Shaping a nanobody against an Omp19 domain protein

The target is an alphaproteobacterial protein containing an alkaline proteinase inhibitor/outer membrane lipoprotein Omp19 domain, and the sequence here may be just one domain of it. Its binding site combines strands with neighboring loops.

Target sequence: MPVAEQEEFVMPSGNIGCIFTPAGGTATYQPEDGGPELSCDIIAPRYVRATLGRSGVAMINREVRDPSCCSAAPVLEYGATWSGGPFSCISERTGLSCRRDDGHAFVLSRGRISAD

The binder is a nanobody of 120 residues, starting as: QVQLQESGGGLVQAGGSLRLSCAASGSDFDLIAGGWYRQAPGKQRELVAHSGLFGSTDYADSVKGRFTISRDNAKNTVYLQMNSLKPEDTAVYYCNAKLVDPGDESEDYWGQGTQVTVSS

Structure prediction before any mutation:
């Protein structure tokens, strides 16, 4: 039986990488809220993880203890969009913007980290 | 404009230690990956150690257990601690660094090289 798998991608610089987990999780990872979940890590200016879950505002974790992301992920080229479940992201030279279909979103770049 | 400045090379007896530093200077960039390569006379340049994206590291087999790469992101500096040095480690060591601007654009930069000579 096929099992659900996470999807990964990175921004062209590699400063930002993301992991999407489908609703219900995978054989090895179950989001606390049951998913779906989009989680993106940024390296500079400091290591931060932004997360959109099943519902509610995007969350920012500034004290990531276990940075593990994206070592072989494909590049989301500038100008391209990615979509998975209720989430979509756009890759731009200025950074990564991601949102859930209800409007909650985050933006990541070296110069700007914000969520709502 | 970005400049990479290597330091810490020199002459050392076999069994000794050296610490190489590579400091990136310039405005409005941060280091997100970096590494060290070396080239001995008559040989191709080879990877020695790389501190990559999201905490990854990679070492040449010949230096595993003896060399340690690290970064100080606050100083935009990559370090190579070289212990238990052998004459075959003699080479010019080149720093490589990937830096990112305030958005997502990045560039790879190379230093000019620093000589390491290990006498027997």

Numbering runs sequentially along each chain, not by an antibody scheme. All structures and binding outcomes here come from computation, not measurement.

At the start, the binder's CDR1 loop offers acidic side chains to target R110, and its CDR2 covers a largely hydrophobic patch around target I43. Its CDR3 follows the target's backbone from S109 to G111, then reaches target S13, Y78 and R93. Each step makes one or two substitutions in the best design so far, the incumbent, and is judged against it.

The first step changes D to M at position 104 and S to L at position 106, which seems to hurt predicted binding badly. In the incumbent, binder D104 hydrogen bonds with target S13 and Y78, and binder S106 rests against that same serine. Both new CDR3 side chains are hydrophobic, probably a poor match for these hydroxyl groups, and the variant cannot be placed reliably on the target. The starting design stays.

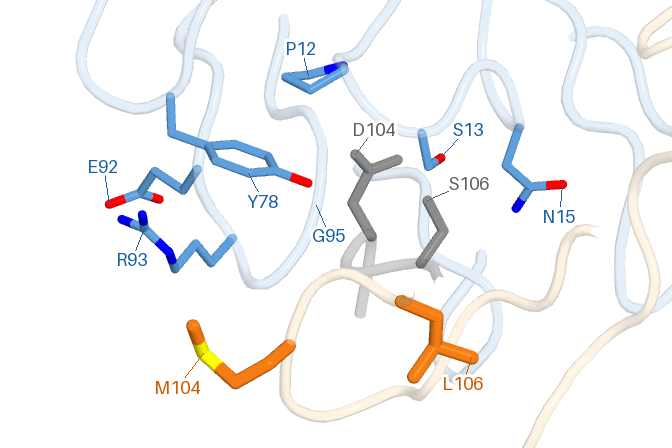
D to M at position 104 and S to L at position 106, overlaid on the earlier pose, with old side chains gray, new ones orange, and target residues including S13, Y78 and R93 blue. Throughout, dashed lines are the polar contacts of just the one model drawn; only those that persist from model to model count as bonds in the text.

Next comes S to N at position 106 alone, and the predicted effect is strongly unfavorable. Serine lies against target S13, whereas asparagine yields no dependable complex. Since asparagine is also polar, its size or shape may be the difficulty.

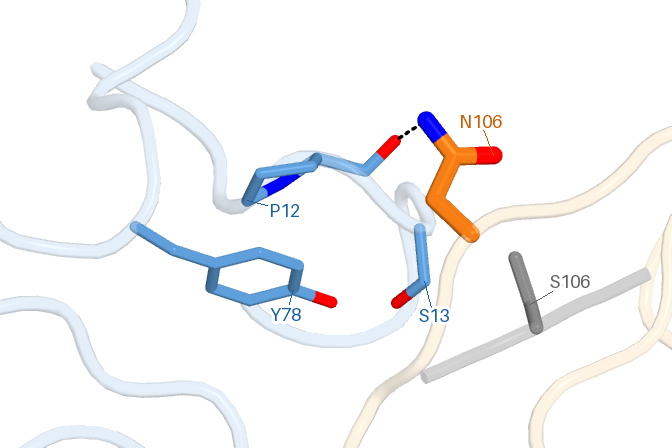
S to N at position 106, beside target P12, S13 and Y78.

With D to Q at position 104, the modelled binder appears to bind much less tightly. Aspartate nestles against target M11 and Y78 amid a network of hydrogen bonds. Glutamine can also hydrogen bond, but it is longer and uncharged. Either difference could matter, and no trustworthy structure emerges to distinguish them.

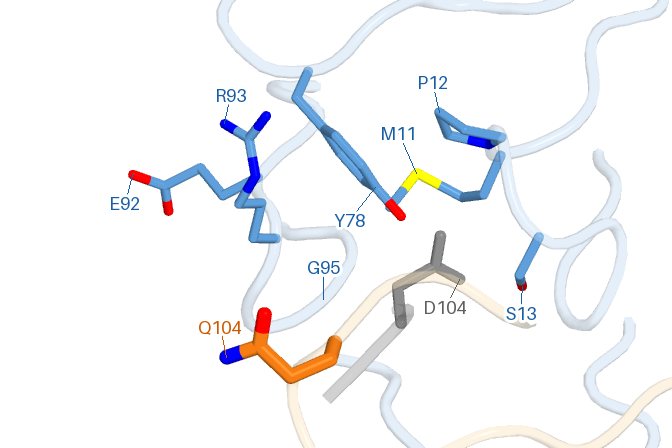
D to Q at position 104, overlaid on the earlier pose near target M11, S13 and Y78.

If the binder is given D to E at position 104 and S to Q at position 106, it is expected to bind far worse. Both side chains lengthen beside target S13, and the binding geometry becomes uncertain. Keeping the negative charge does not rescue this pair, although the substitution at 106 could account for the loss by itself.

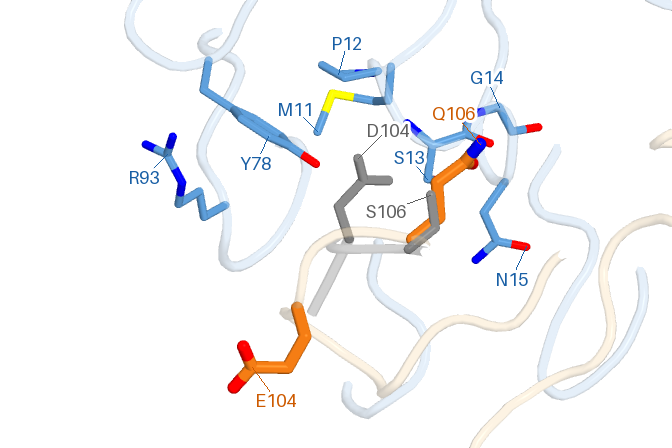
D to E at position 104 and S to Q at position 106, overlaid on the earlier pose near target S13, Y78 and R93.

Changing P to T at position 102 and E to D at position 105 probably impairs binding severely, according to the prediction. Binder P102 makes backbone hydrogen bonds with target R110 and G111, and binder E105 forms a salt bridge with target R93. Threonine might loosen the loop, and the shorter acid might fall short of its partner, but the new contacts cannot be established.

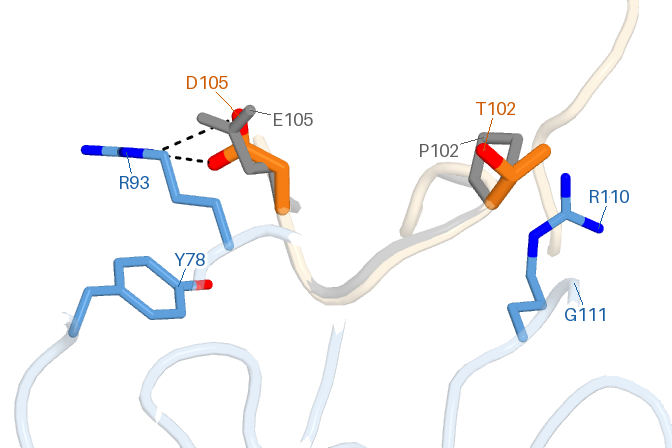
P to T at position 102 and E to D at position 105, with target R93, R110 and G111.

Substituting D to Y at position 30 and V to N at position 100 seems to hurt predicted binding greatly. Binder D30 pairs its charge with target R110, while binder V100 lies against target N15 and R110. The variant finds no convincing placement. Either a bulky neutral ring in CDR1 or a polar amide in CDR3 could be responsible.

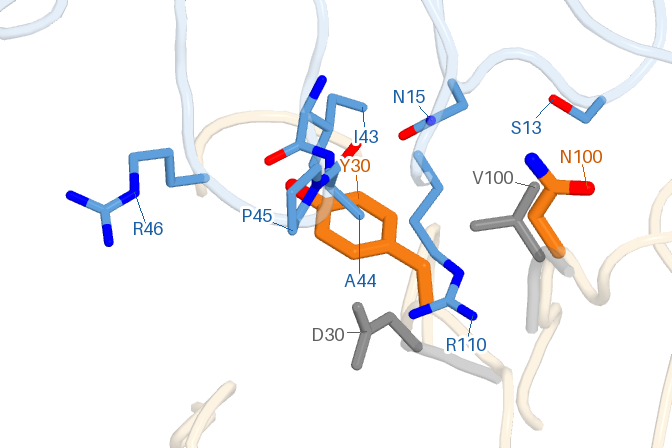
D to Y at position 30 and V to N at position 100, overlaid on the earlier pose near target N15, P45 and R110.

For P to Q at position 102, the computed effect is unfavorable. Glutamine keeps the backbone pairing with target R110 and G111, but loses proline's packing against R110 and the hydrogen bond to target S109. This suggests that the position benefits from nonpolar packing as well as backbone bonds.

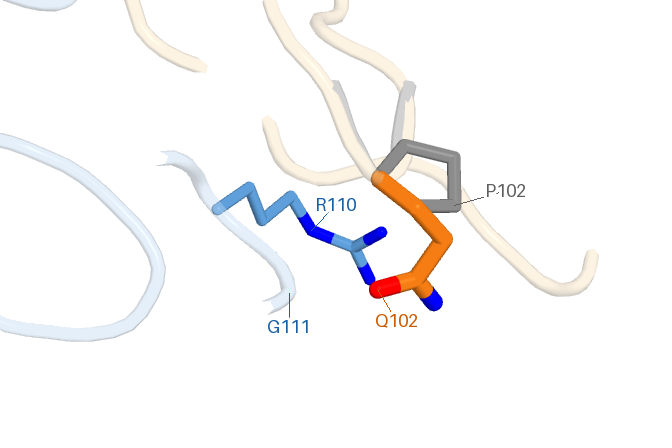
P to Q at position 102, beside target R110 and G111.

With D to N at position 28 and I to V at position 32, the binder appears far weaker in the prediction. Binder D28 has a salt bridge to target R110, which a neutral amide cannot make, and binder I32 sits against target N15 and I43. Lost charge is a plausible cause, but the complex is too uncertain to interpret and the two CDR1 substitutions cannot be separated.

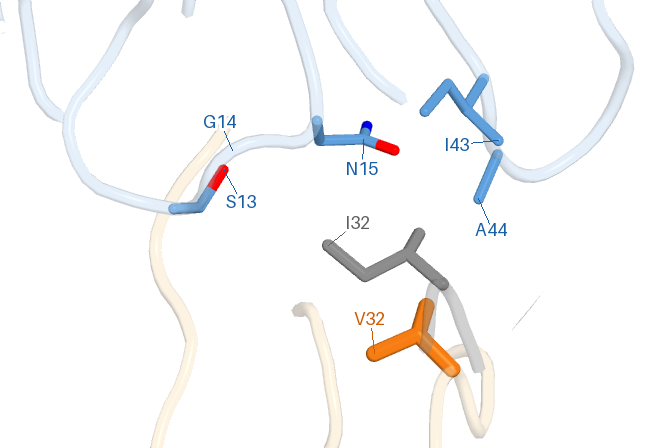
I to V at position 32, with target G14, N15 and I43.

Given D to Q at position 28 and L to S at position 53, the binder is expected to bind worse. Binder Q28 retains a backbone hydrogen bond to target R110 without the salt bridge. In CDR2, serine only grazes target G14 and I43, where leucine was well seated. Binder I32 and F54 pick up contact with target G14, but binder V100 loses its hydrogen bond to target R110 and its packing with N15. The losses apparently outweigh the gains.

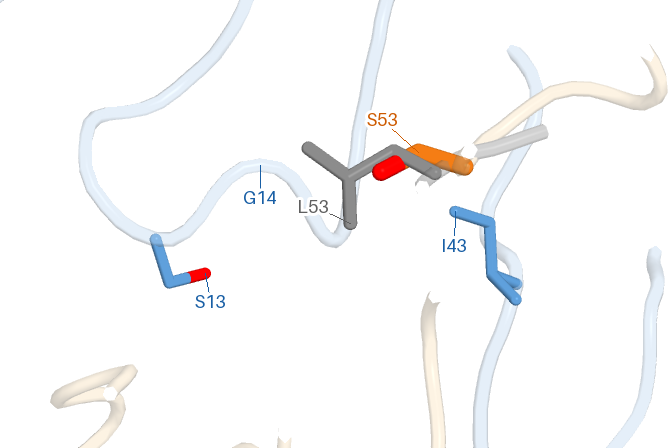
L to S at position 53, with target S13, G14 and I43.

Combining I to V at position 32 with G to I at position 103 is predicted to impair binding greatly. Valine trims the side chain facing target N15 and I43, while isoleucine replaces a glycine whose backbone bonds to that of target R110. No reliable arrangement results. Glycine permits turns that other residues resist, and CDR3 may need that freedom.

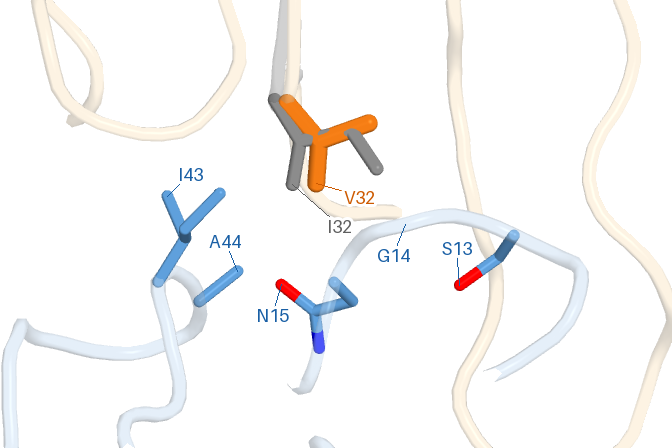
I to V at position 32, overlaid on the earlier pose near target N15, I43 and A44.

Changing F to N at position 29 and I to R at position 32 seems very harmful to computed binding. Binder F29 only brushes target R110, though it may support CDR1 internally. Arginine brings a long, charged chain to where isoleucine meets target I43. That looks an awkward fit, but there is no credible complex to confirm it.

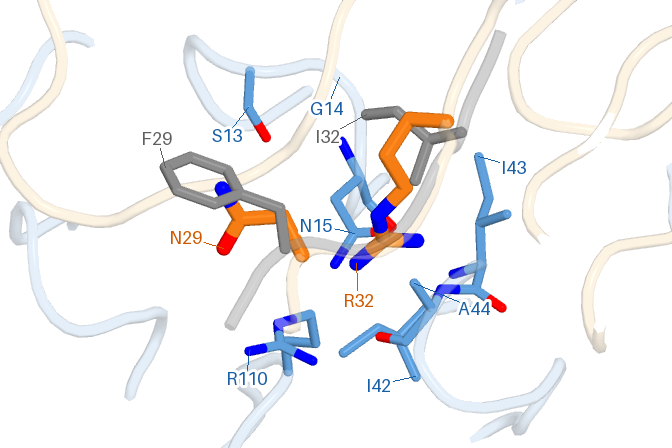
F to N at position 29 and I to R at position 32, overlaid on the earlier pose near target N15, I43 and R110.

For K to T at position 98 with D to N at position 104, the predicted effect is strongly unfavorable. Binder K98 scarcely reaches target S13, whereas binder D104 is closely engaged with it. Suspicion therefore falls on neutralizing the aspartate, although the variant's placement is unresolved and this pair cannot isolate the cause.

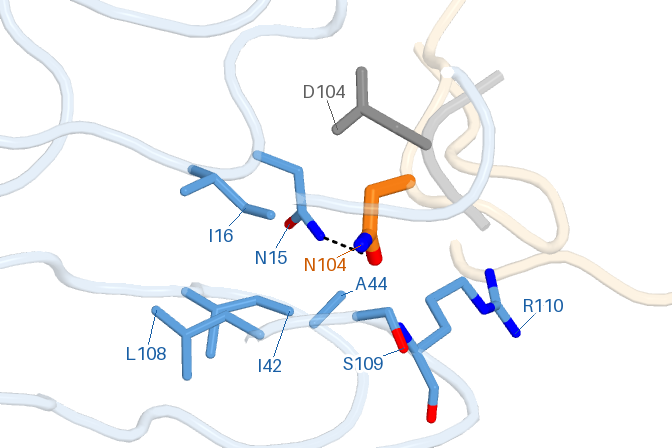
D to N at position 104, with target N15, S109 and R110.

With F to I at position 29 and G to R at position 103, the modelled binder appears to hold the target much less tightly. Position 29 stays hydrophobic, while the glycine bonded to target R110 becomes large and positive in an already basic neighborhood. No clear binding mode survives. Both variants that replace this glycine fare poorly, consistent with a need for flexibility or space. The starting design is still the incumbent.

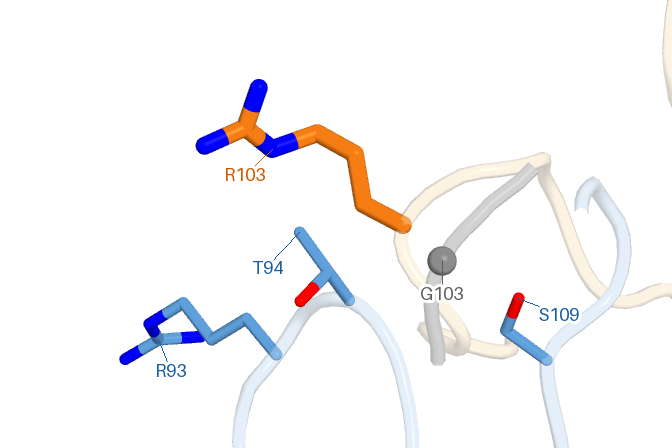
G to R at position 103, with target R93, T94 and S109.

If the binder is given F to V at position 29 and L to G at position 53, it is expected to bind better, and this variant becomes the incumbent. Binder V29 has no lasting target contact, and binder G53 only skims target I43 and Y47. Elsewhere, binder D30 meets target P45, binder F54 meets target C70, and binder S106 hydrogen bonds to the backbone of target S13, while some contacts with target R110 and N15 lapse. Smaller residues may let the loops settle differently, but the contacts do not clearly explain the gain.

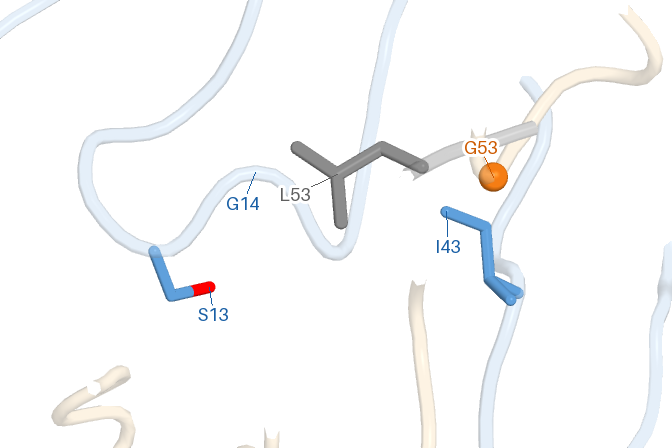
L to G at position 53, with target S13, G14 and I43.

Substituting P to I at position 102 probably improves binding, by the computation, and is carried forward. In the incumbent, the proline has only a glancing contact with target R110. Isoleucine restores backbone pairing with target R110 and G111 and leans on G111, while binder D28 regains its salt bridge. A nonpolar, beta-branched residue favors an extended backbone, which may suit this strand-like pairing.

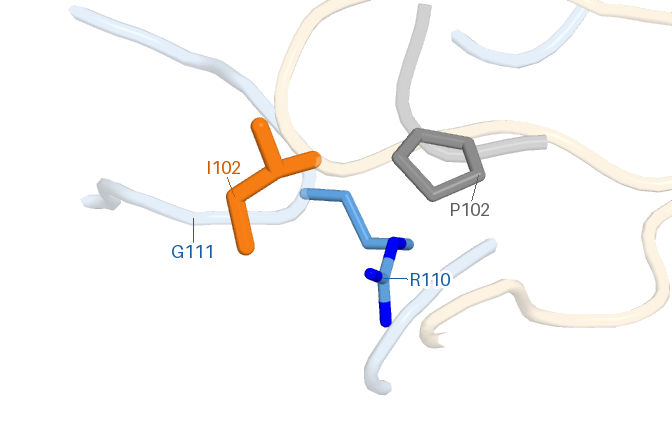
P to I at position 102, beside target R110 and G111.

Changing D to G at position 30 and I to V at position 32 seems to help predicted binding, and both substitutions are kept. Glycine gives up a salt bridge with target R110 and most contact with target A44. Valine stays against target N15 but exchanges S13 and I43 for G14. These contacts alone do not explain the improvement, though a slimmer CDR1 may fit more easily. Notice that the same valine appeared earlier in two losing pairs, so a pair's result is no verdict on each member.

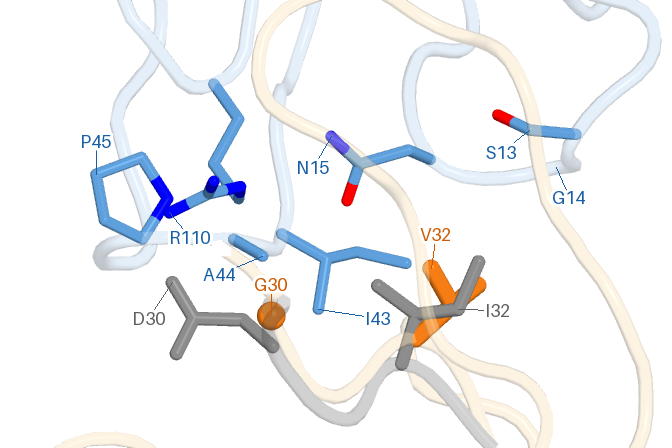
D to G at position 30 and I to V at position 32, with target G14, N15, A44 and R110.

For D to N at position 104, now alone, the predicted effect is strongly unfavorable, and the incumbent stands. Asparagine loses the hydrogen bonds to target S13 and the side-chain bond to target Y78, lying against target R93 instead. Binder I102 also loses its backbone pairing. Because the two side chains are nearly the same size, we can infer that the carboxylate itself, a strong hydrogen bond acceptor, anchors this part of CDR3.

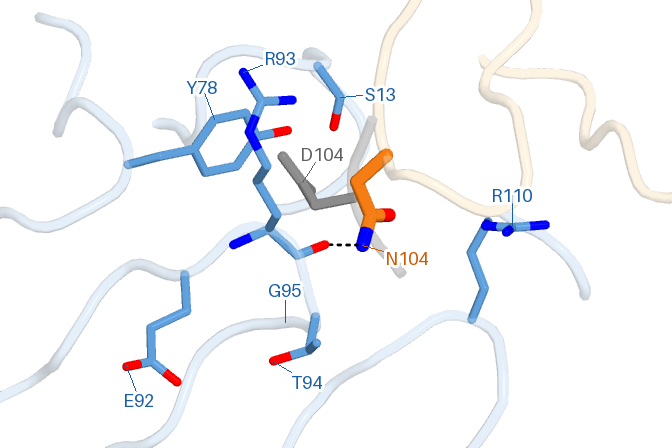
D to N at position 104, with target S13, Y78 and R93.

With F to Y at position 54 and G to K at position 103, the modelled binder appears to bind far less tightly, and neither is kept. Tyrosine covers much of phenylalanine's patch and adds hydrogen bonds to the target backbone at G14, I16 and G17. Lysine, however, hardly reaches target Y78 and R93, and binder positions 102 and 103 lose their backbone pairing. Replacing the glycine is the likelier cause, leaving tyrosine's own effect unknown.

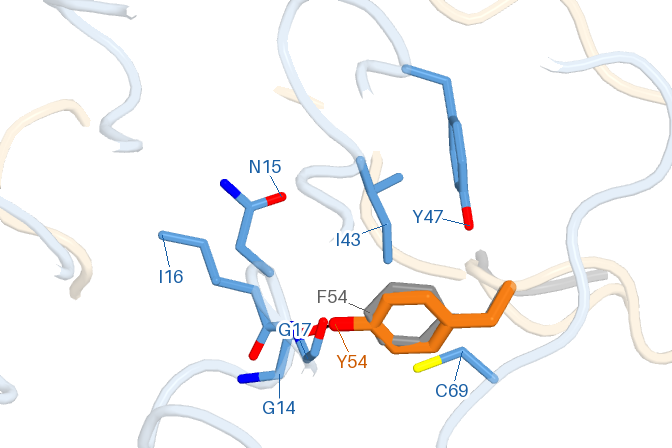
F to Y at position 54, with target G14, I16, G17, I43 and Y47.

Given V to I at position 32 and G to I at position 53, the binder is expected to bind far worse, so the incumbent remains. Binder I32 trades target G14 for S13, binder I53 settles against target G14 and I43, and binder K98 gains packing with target S13. Nothing in these contacts explains so large a loss, although extra bulk on both sides of target G14 may strain the fit.

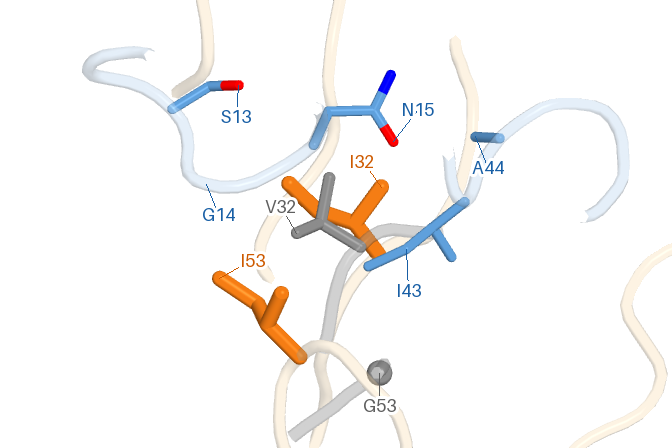
V to I at position 32 and G to I at position 53, with target S13, G14, N15 and I43.

The best design overall carries F to V at position 29, D to G at position 30, I to V at position 32, L to G at position 53 and P to I at position 102. It is predicted to bind far better than the start, with a confidently modelled interface.

Final sequence: QVQLQESGGGLVQAGGSLRLSCAASGSDVGLVAGGWYRQAPGKQRELVAHSGGFGSTDYADSVKGRFTISRDNAKNTVYLQMNSLKPEDTAVYYCNAKLVDIGDESEDYWGQGTQVTVSS

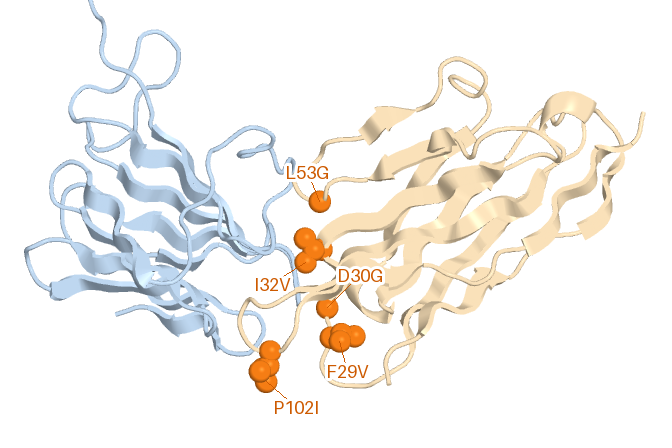
The whole final complex, with the target pale blue, the binder pale orange, and side chains that differ from the start as orange spheres.

For this target, the predictions favor a CDR3 whose backbone pairs with target R110 and G111, with nonpolar isoleucine at binder position 102 and glycine at 103. They favor aspartate at 104, bonding to target S13 and Y78, and a small serine at 106. Binder D28 and E105 supply negative charges for target R110 and R93 respectively, binder V100 adds compact packing, and the aromatic ring of binder F54 covers target I16, I43, Y47 and C69, though none of these four is varied alone. Binder K98 and framework N73 add hydrogen bonds to the target's backbone.

Around these anchors, the predictions favor valine at binder positions 29 and 32 and glycine at 30 and 53, on evidence from paired substitutions. They argue against neutralizing or lengthening the acid at 104, enlarging 103 or 106, and adding bulk at 32 and 53 together, even when that bulk creates new contacts.